Q: The target is the CopY/TcrY family copper transport repressor from Lactobacillales.

Target sequence: MNNTEKMTTSEWEVMRIVWTLGQATSREITDILQKKHSWQPSTIKTLIARLEHKGYLQHNGAVRDRHYQSTITENVAMKSILMDTLNAMCAMHIGATLADIIKDIPLSQTDITHLEVLLADKKQTAPQTVACNCLSIERKC

Starting minibinder: QSFIDLARYFYEYLLRRRREHGRLSEDEEAALDFVEDFLGHGGDDPDFQELFLDIFRDFLRRRAQ

Backbone model:
Amino acid sequence: MNNTEKMTTSEWEVMRIVWTLGQATSREITDILQKKHSWQPSTIKTLIARLEHKGYLQHNGAVRDRHYQSTITENVAMKSILMDTLNAMCAMHIGATLADIIKDIPLSQTDITHLEVLLADKKQTAPQTVACNCLSIERKC
Amino acid sequence: QSFIDLARYFYEYLLRRRREHGRLSEDEEAALDFVEDFLGHGGDDPDFQELFLDIFRDFLRRRAQ
Repeated sequence: MNNTEKMTTSEWEVMRIVWTLGQATSREITDILQKKHSWQPSTIKTLIARLEHKGYLQHNGAVRDRHYQSTITENVAMKSILMDTLNAMCAMHIGATLADIIKDIPLSQTDITHLEVLLADKKQTAPQTVACNCLSIERKC
Repeated sequence: QSFIDLARYFYEYLLRRRREHGRLSEDEEAALDFVEDFLGHGGDDPDFQELFLDIFRDFLRRRAQ
């Protein structure tokens, strides 16, 4: 499933719960959210309905005690958001920006090893420079 | 304040629509429930203002069709 409609911050909170549990009823989602927030059950019901309408959640068709599950994995959703953000940037600056971000975020030893392998592989076919992709008027970014 | 005025307008619109058509869709009913709670609790949580605007923008898109 491909969905171009953005999730609100509160909708992301719901999705994180569903991804963590694998599937969840509205009662389970409500119970967890109310431990962190003072959200009303009707608001949580609305969040679930909106996520279903946007195509991020689906249910098992039950009239009572519906179980909701995600249509996409958390990794796919996170990658999609990051790719949308990166695609709005000038391509020639993405590499330096990513390096700065990596300095500031926590990475496990396993994460670092995975990145090193990916970068070593990518280096074998990488161009010397990356062109600016915002030159619709033949100017530098 | 401006969110409260828009929310009141939308709430009254949904109530009229339900009265005139006898029912609302499932996501319209959820929107009505949310707007009712939003109006009842002051409407000052930024996350719910975002949710309200998302719902209201979707409503405007449907009317433009």

A: All structures and binding effects here are inferred by computation rather than observed.

Q: What does Leu51→Ala do in the binder's third helix?

A: It is computed to be unfavorable. Neither design has a reliable pose, so contacts cannot explain why. The starting design remains the running best.

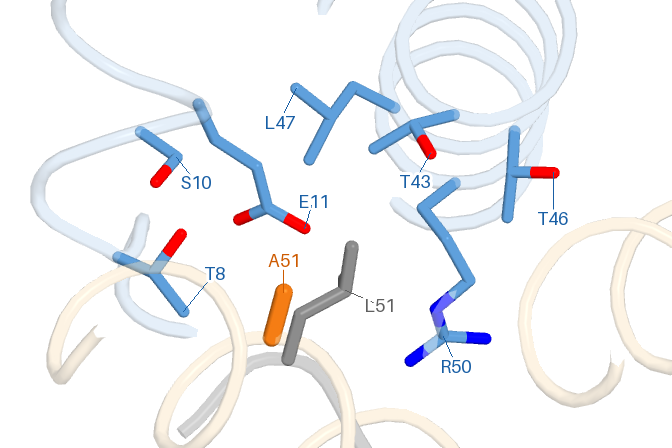
Leu51→Ala near target Thr43 and Leu47, with the old side chain gray, the new one orange and target residues blue. Dashes in these pictures mark polar contacts in a single prediction; some don't hold up in repeat predictions, and the text doesn't count them.

Q: And Glu26→Lys/Asp33→Ser, in the second helix?

A: Predicted binding is essentially unchanged. The pair makes the helix less acidic, but the pose stays uncertain and neither replacement is kept.

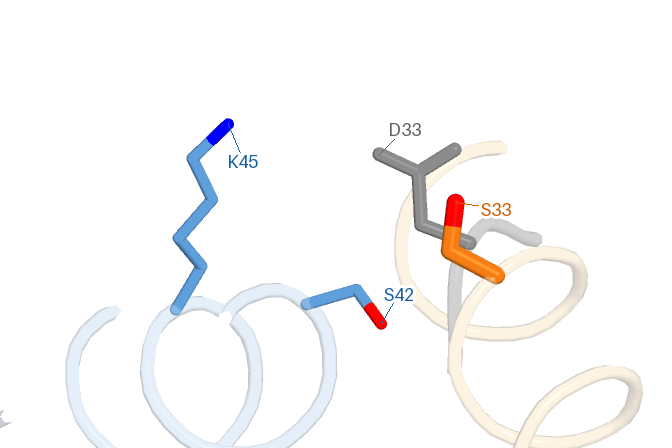
Asp33→Ser beside target Ser42 and Lys45.

Q: How does His41→Asn/Phe48→Asp fare?

A: This mutant is a poorer predicted binder and is dropped. It alters the second helix and trades an aromatic ring for a charge in the third, but without a dependable pose the cause is unclear.

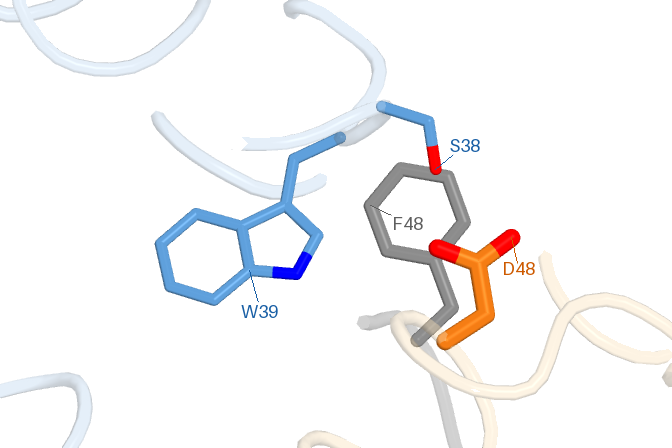
Phe48→Asp near target Ser38 and Trp39, with the old binder laid onto the new pose.

Q: What about Asp33→Glu/Arg62→Glu?

A: The pair is expected to enhance affinity and becomes the running best. A defined pose emerges. In the second helix, Glu33 rests against the target's Ser42 and forms a salt bridge with its Lys45. In the third, Glu62 pairs with target Arg50 and both touches and hydrogen-bonds to His53, although it lies near the like-charged Glu5.

A longer acid at 33 may reach the lysine more easily, and reversing the charge at 62 plausibly suits the arginine. Their separate contributions are unknown.

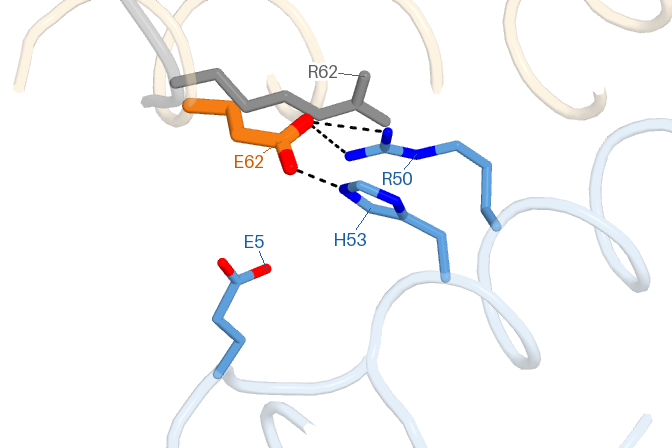
Arg62→Glu among target Glu5, Arg50 and His53, with the old binder laid onto the new pose.

Q: What follows from Asp27→Phe?

A: Predicted binding is reduced, so aspartate stays. From the second helix, Asp27 lies against the target's Ala49, Arg50 and His53 and forms a salt bridge with the arginine. Phenylalanine cannot supply that charge, which may be why the pose becomes uncertain.

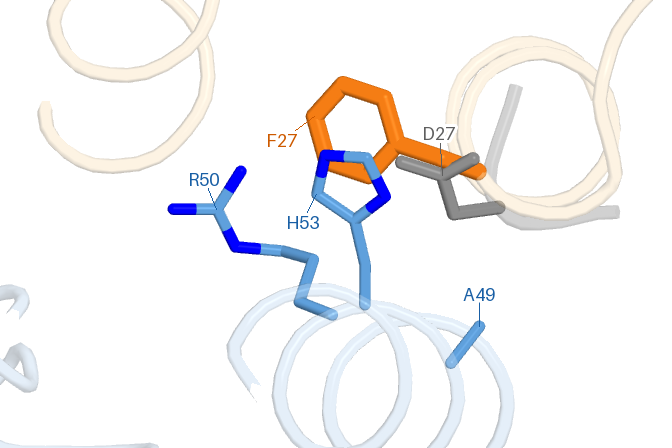
Asp27→Phe facing target Ala49, Arg50 and His53.

Q: And the combination Asp27→Phe/His41→Asn?

A: It is predicted to be very damaging and is set aside. Again the acid that pairs with target Arg50 is gone, and no trustworthy pose remains. The binder's His41 has no consistent target contact to lose, so contacts do not explain the larger drop.

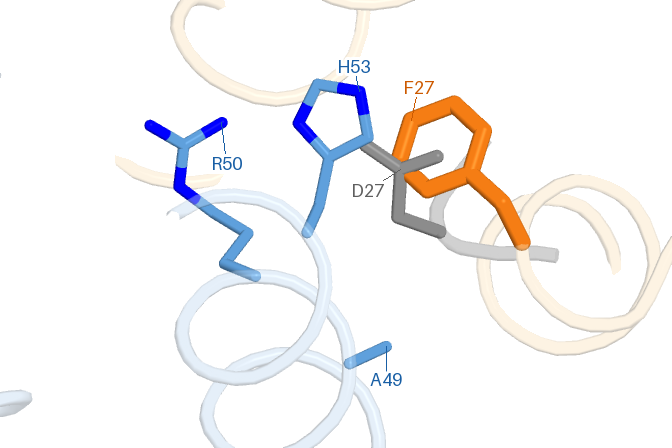
Asp27→Phe with target Ala49, Arg50 and His53.

Q: How does the second helix take Phe34→Asn?

A: The replacement is expected to reduce affinity sharply and is not kept. Phe34 leans on the target's Thr43, and with the smaller, polar asparagine the pose is no longer well defined. This design may depend on that packing.

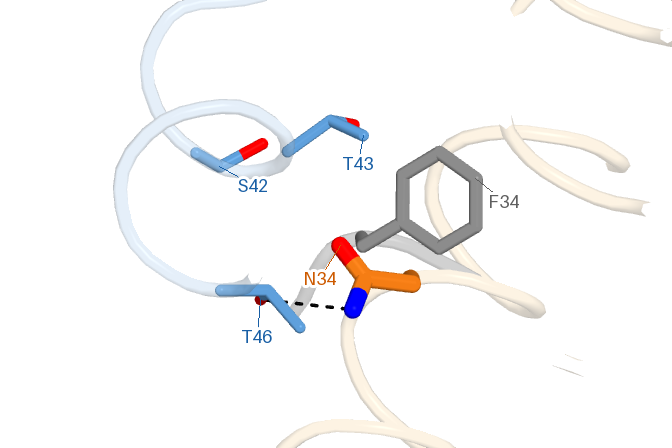
Phe34→Asn near target Ser42, Thr43 and Thr46.

Q: What does Leu51→Val do?

A: It gives a far better predicted binder and the new running best. Leu51 touches the target's Trp39, Thr43 and Leu47, while valine keeps just Trp39 and Thr43. Nearby, the binder's Asp47 gains hydrogen bonds to target Ser38, including its backbone, and the binder's Phe48 settles against target Gln40.

The shorter hydrophobic side chain may let the third helix sit more snugly against this target loop. Size cannot be the whole story, since alanine is unfavorable in the starting design.

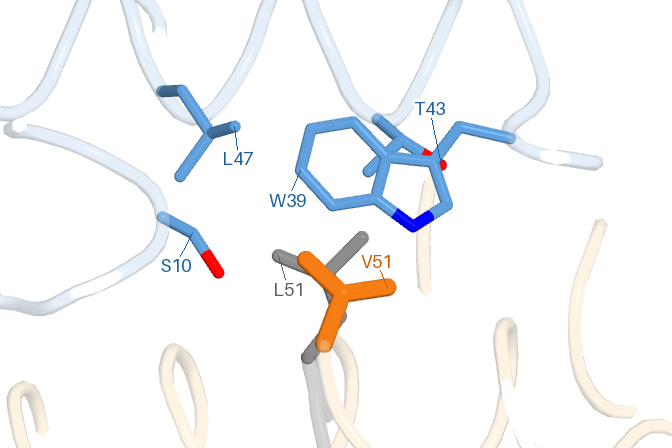
Leu51→Val among target Ser10, Trp39, Thr43 and Leu47.

Q: What about Phe34→Asn in this background?

A: Here it is predicted to be tolerated, with no gain, so Phe34 stays. The ring packs against the target's Ser42 and Thr43. Asparagine touches both and hydrogen-bonds to them, while the backbone of binder Ala31 gains a bond to target Thr46. Perhaps Val51 steadies the interface enough for polar contacts to substitute for the ring.

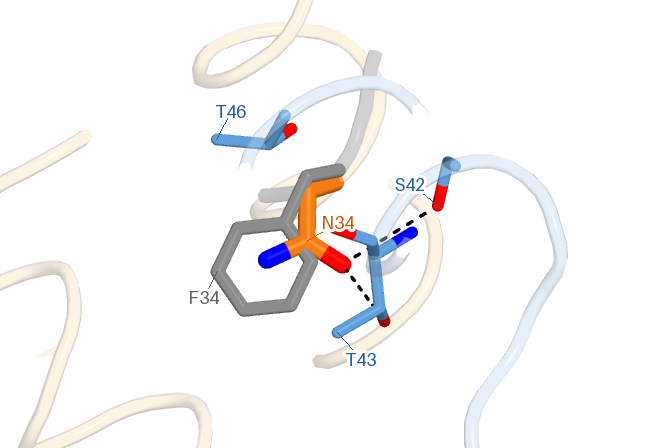
Phe34→Asn beside target Ser42, Thr43 and Thr46.

Q: And Phe34→Asn/Asp47→Ser?

A: This mutant is computed to be unfavorable and is discarded. The binder's Asp47 hydrogen-bonds to the target's His37, Ser38 and Trp39. Serine keeps His37 and Trp39 but loses Ser38. The pose shifts, Asn34 bonds to target Ser42 and Thr46, and binder Asp27 no longer packs against target Ala49 and Arg50.

Since Asn34 alone is tolerated, suspicion falls on the serine, at least in this pairing. It may grip the loop less well than a carboxylate.

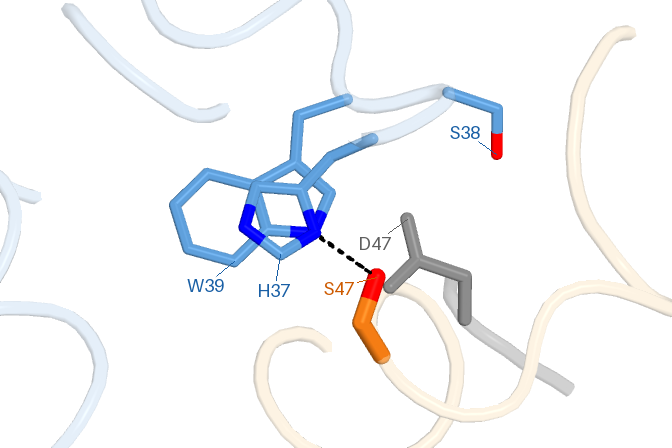
Asp47→Ser at target His37, Ser38 and Trp39.

Q: What happens with Asp58→Arg in the third helix?

A: Predicted binding is greatly reduced, and the aspartate is retained. Asp58 touches the target's Thr8 and forms salt bridges with its Arg50 and Lys54, despite the nearby Glu11. With arginine there is no reliable pose, probably because a bulky positive group is repelled by those basic residues.

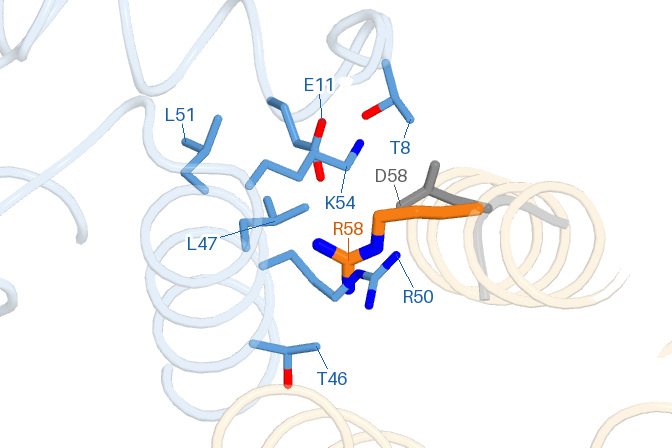
Asp58→Arg near target Glu11, Arg50 and Lys54, with the mutant laid onto the earlier design's pose.

Q: How does Tyr11→Arg/Val51→Ala compare?

A: It is computed to be about neutral, so the running best stands. Position 11, in the binder's first helix, makes no lasting target contact with either side chain. Ala51 keeps the target's Trp39 but loses Thr43, and the backbone of binder Asp47 gains a hydrogen bond to Trp39. A small side chain seems acceptable at 51 in this setting, though contacts do not explain the contrast with the starting design.

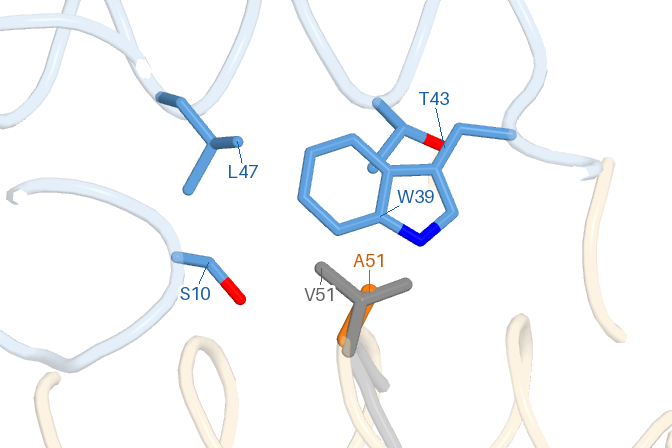
Val51→Ala near target Ser10, Trp39, Thr43 and Leu47.

Q: What does Asp27→Phe do with Val51 present?

A: It is expected to reduce affinity greatly and is rejected. The ring reaches the target's His53 but gives up Ala49 and the salt bridge with Arg50. The binder's Phe59 also loses Arg50, and its Phe34 trades target Ser42 for Thr46. Aromatic packing appears a poor substitute for the acid.

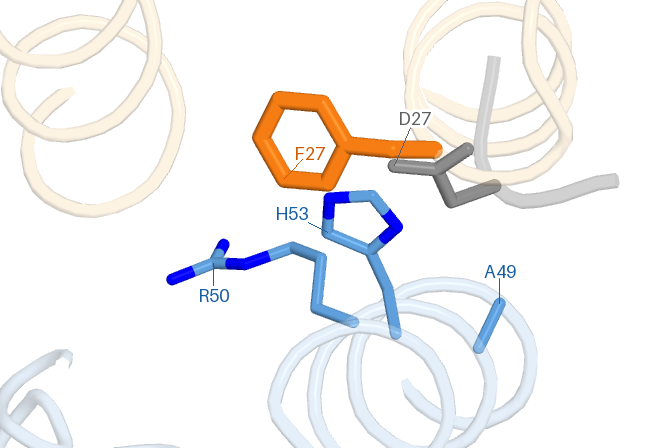
Asp27→Phe alongside target Ala49, Arg50 and His53.

Q: And His41→Asn/Asp54→Glu?

A: Predicted binding is about the same, and neither is carried forward. Either residue at 41 only grazes the target's Gln40. In the third helix, Asp54 lies against target Thr8 and Ser10 and hydrogen-bonds to the serine, including its backbone. Glutamate preserves all this and adds a bond to Thr8, so the site seems to accept either acid.

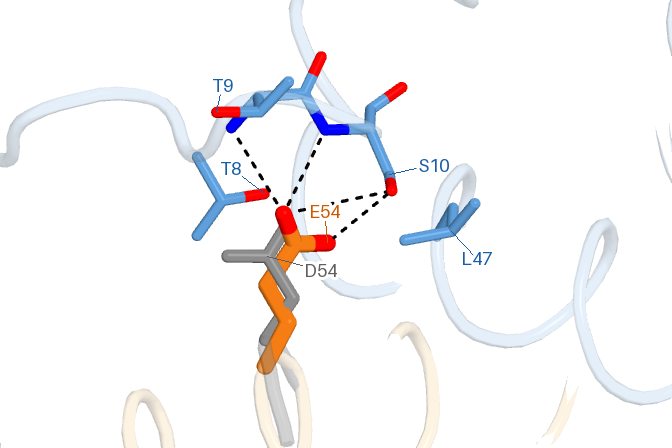
Asp54→Glu beside target Thr8, Thr9 and Ser10.

Q: What about Phe38→Ala in the second helix?

A: It is predicted to be tolerated without benefit, so Phe38 remains. Neither side chain engages the target consistently. The binder's Phe48 loses its contact with target Gln40, which suggests that this contact is dispensable.

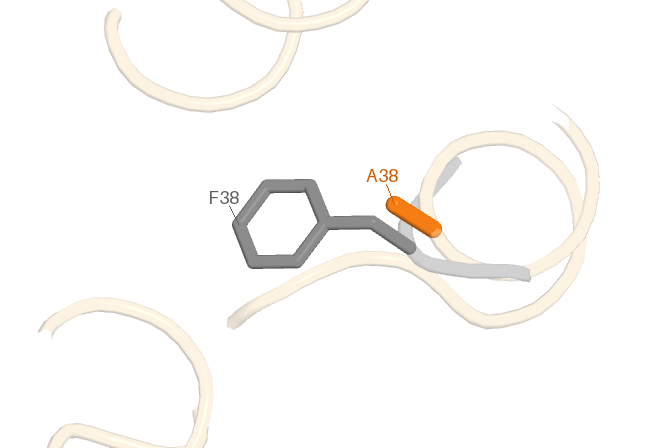
Phe38→Ala, with no target residue close enough to be drawn.

Q: How does Asp27→Gly/Ala31→His fare?

A: It is a far poorer predicted binder and is dropped. Glycine gives up Asp27's hold on the target's Ala49, Arg50 and His53. Ala31 only brushes target Thr46, whereas histidine lies against Arg50. The binder shifts: its Asp54 now pairs with Arg50, and its Ala30 leaves Thr46. The lost acid, glycine's weak helix preference and histidine's bulk could all contribute.

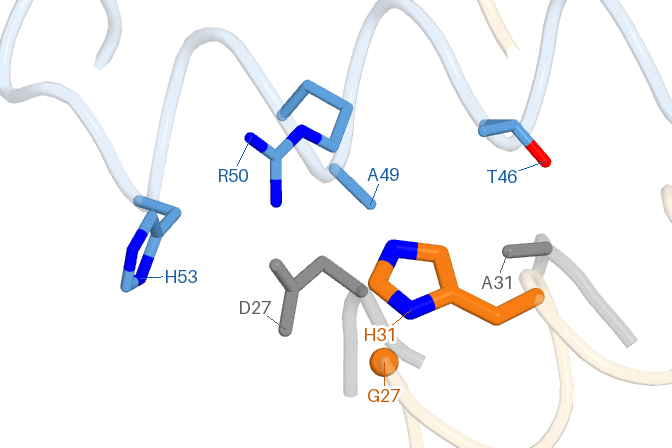
Asp27→Gly/Ala31→His near target Thr46, Ala49, Arg50 and His53.

Q: And Phe48→Leu/Ile55→Glu, both in the third helix?

A: The pair is computed to be strongly unfavorable and is not adopted. Phe48 touches the target's Gln40, and Ile55 packs against its Thr46 and Leu47. In the shifted pose, Leu48 meets target Trp39 and Thr43, while Glu55 forms a salt bridge with Arg50 and binder Asp27 loses its packing there. A new salt bridge may not repay the lost hydrophobic contact, though neither replacement is tested alone.

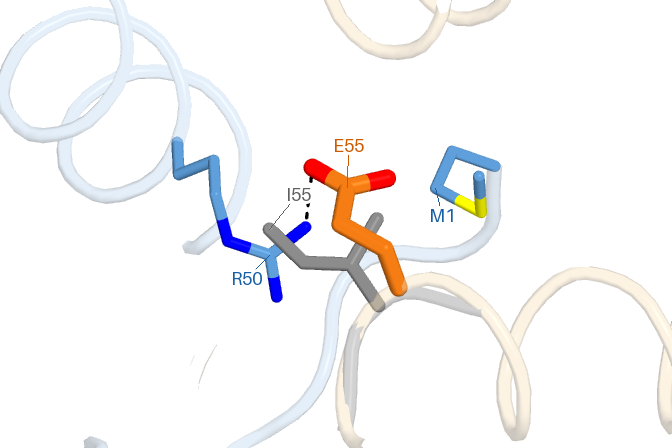
Ile55→Glu near target Met1 and Arg50, with the old binder laid onto the new pose.

Q: What comes of Glu33→Lys/Phe59→Ile?

A: Predicted binding is much reduced, leaving the running best in place. Lys33 still touches the target's Ser42 but cannot pair with its Lys45. Phe59, in the third helix, rests on target Arg50, while isoleucine finds no steady partner. The pose moves as well. Either the charge reversal or the missing ring could be responsible.

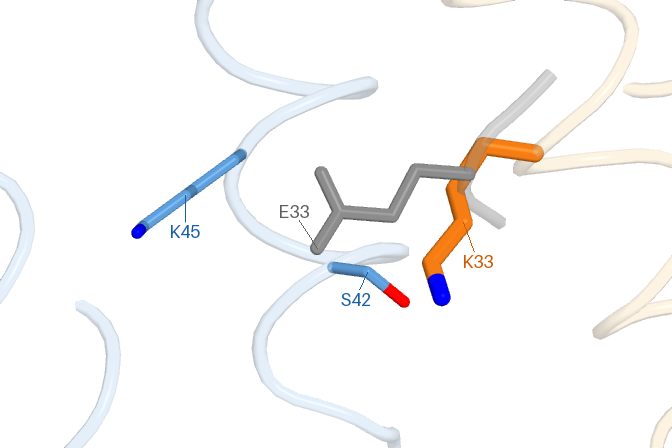
Glu33→Lys beside target Ser42 and Lys45.

Q: What about Asp27→Glu/Ala30→Lys?

A: This mutant is predicted to be severely damaging and is not kept. Asp27 pairs with the target's Arg50, and Ala30, a turn along the helix, nestles against target Lys45 and Thr46, its backbone bonding to the threonine. The mutant has no dependable pose. Lysine may crowd that spot and repel Lys45, or glutamate may be too long despite its matching charge.

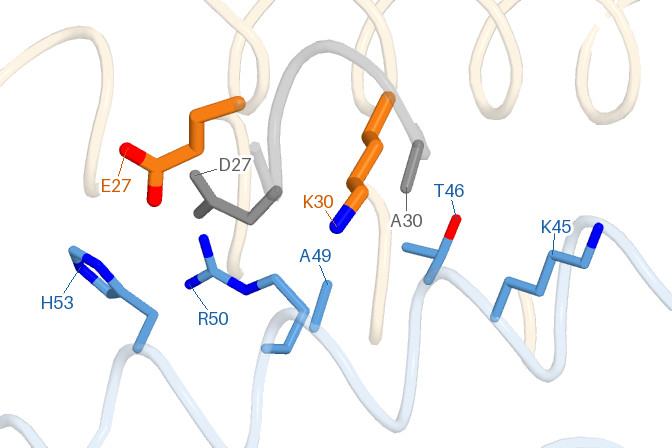
Asp27→Glu/Ala30→Lys near target Lys45, Thr46, Ala49, Arg50 and His53.

Q: Which design comes out best overall?

A: It is the one carrying Asp33→Glu/Leu51→Val/Arg62→Glu, a far better predicted binder than the start, with a confidently modelled interface.

Final sequence: QSFIDLARYFYEYLLRRRREHGRLSEDEEAALEFVEDFLGHGGDDPDFQEVFLDIFRDFLRERAQ

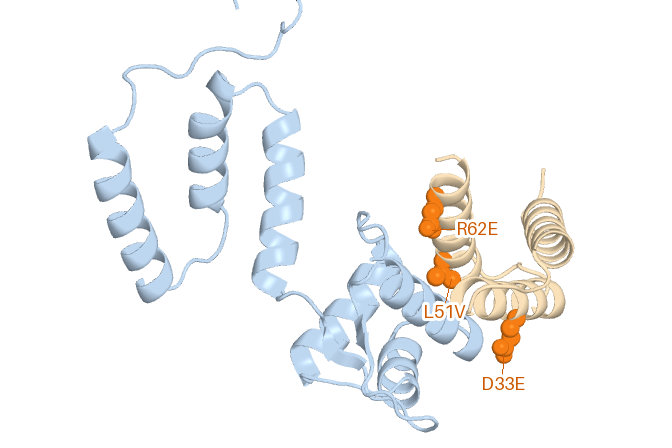
The final complex, with the target pale blue, the binder pale orange and side chains that differ from the start as orange spheres.

Q: What does this target want from a binder?

A: The predictions favor acids on the second and third helices facing the target's basic residues. Asp27, Asp58 and Glu62 surround target Arg50, Asp58 also reaches Lys54, and Glu33 meets Lys45. They also favor binder Asp47 for hydrogen bonding to the target loop from His37 to Trp39, and either acid at 54 beside target Ser10.

Among these polar contacts, a compact hydrophobic residue at 51, with valine the best supported, suits target Trp39 and Thr43. Keeping the binder's small Ala30 and Ala31, hydrophobic Ile55 and aromatic Phe59 also looks prudent, though that evidence comes from paired replacements. Positions 11, 38 and 41 appear permissive in the Val51 design, where 34 takes phenylalanine or asparagine.

The predictions argue against phenylalanine at 27 and arginine at 58 and, less directly, against lysine at 30 or 33 and a charge at 55.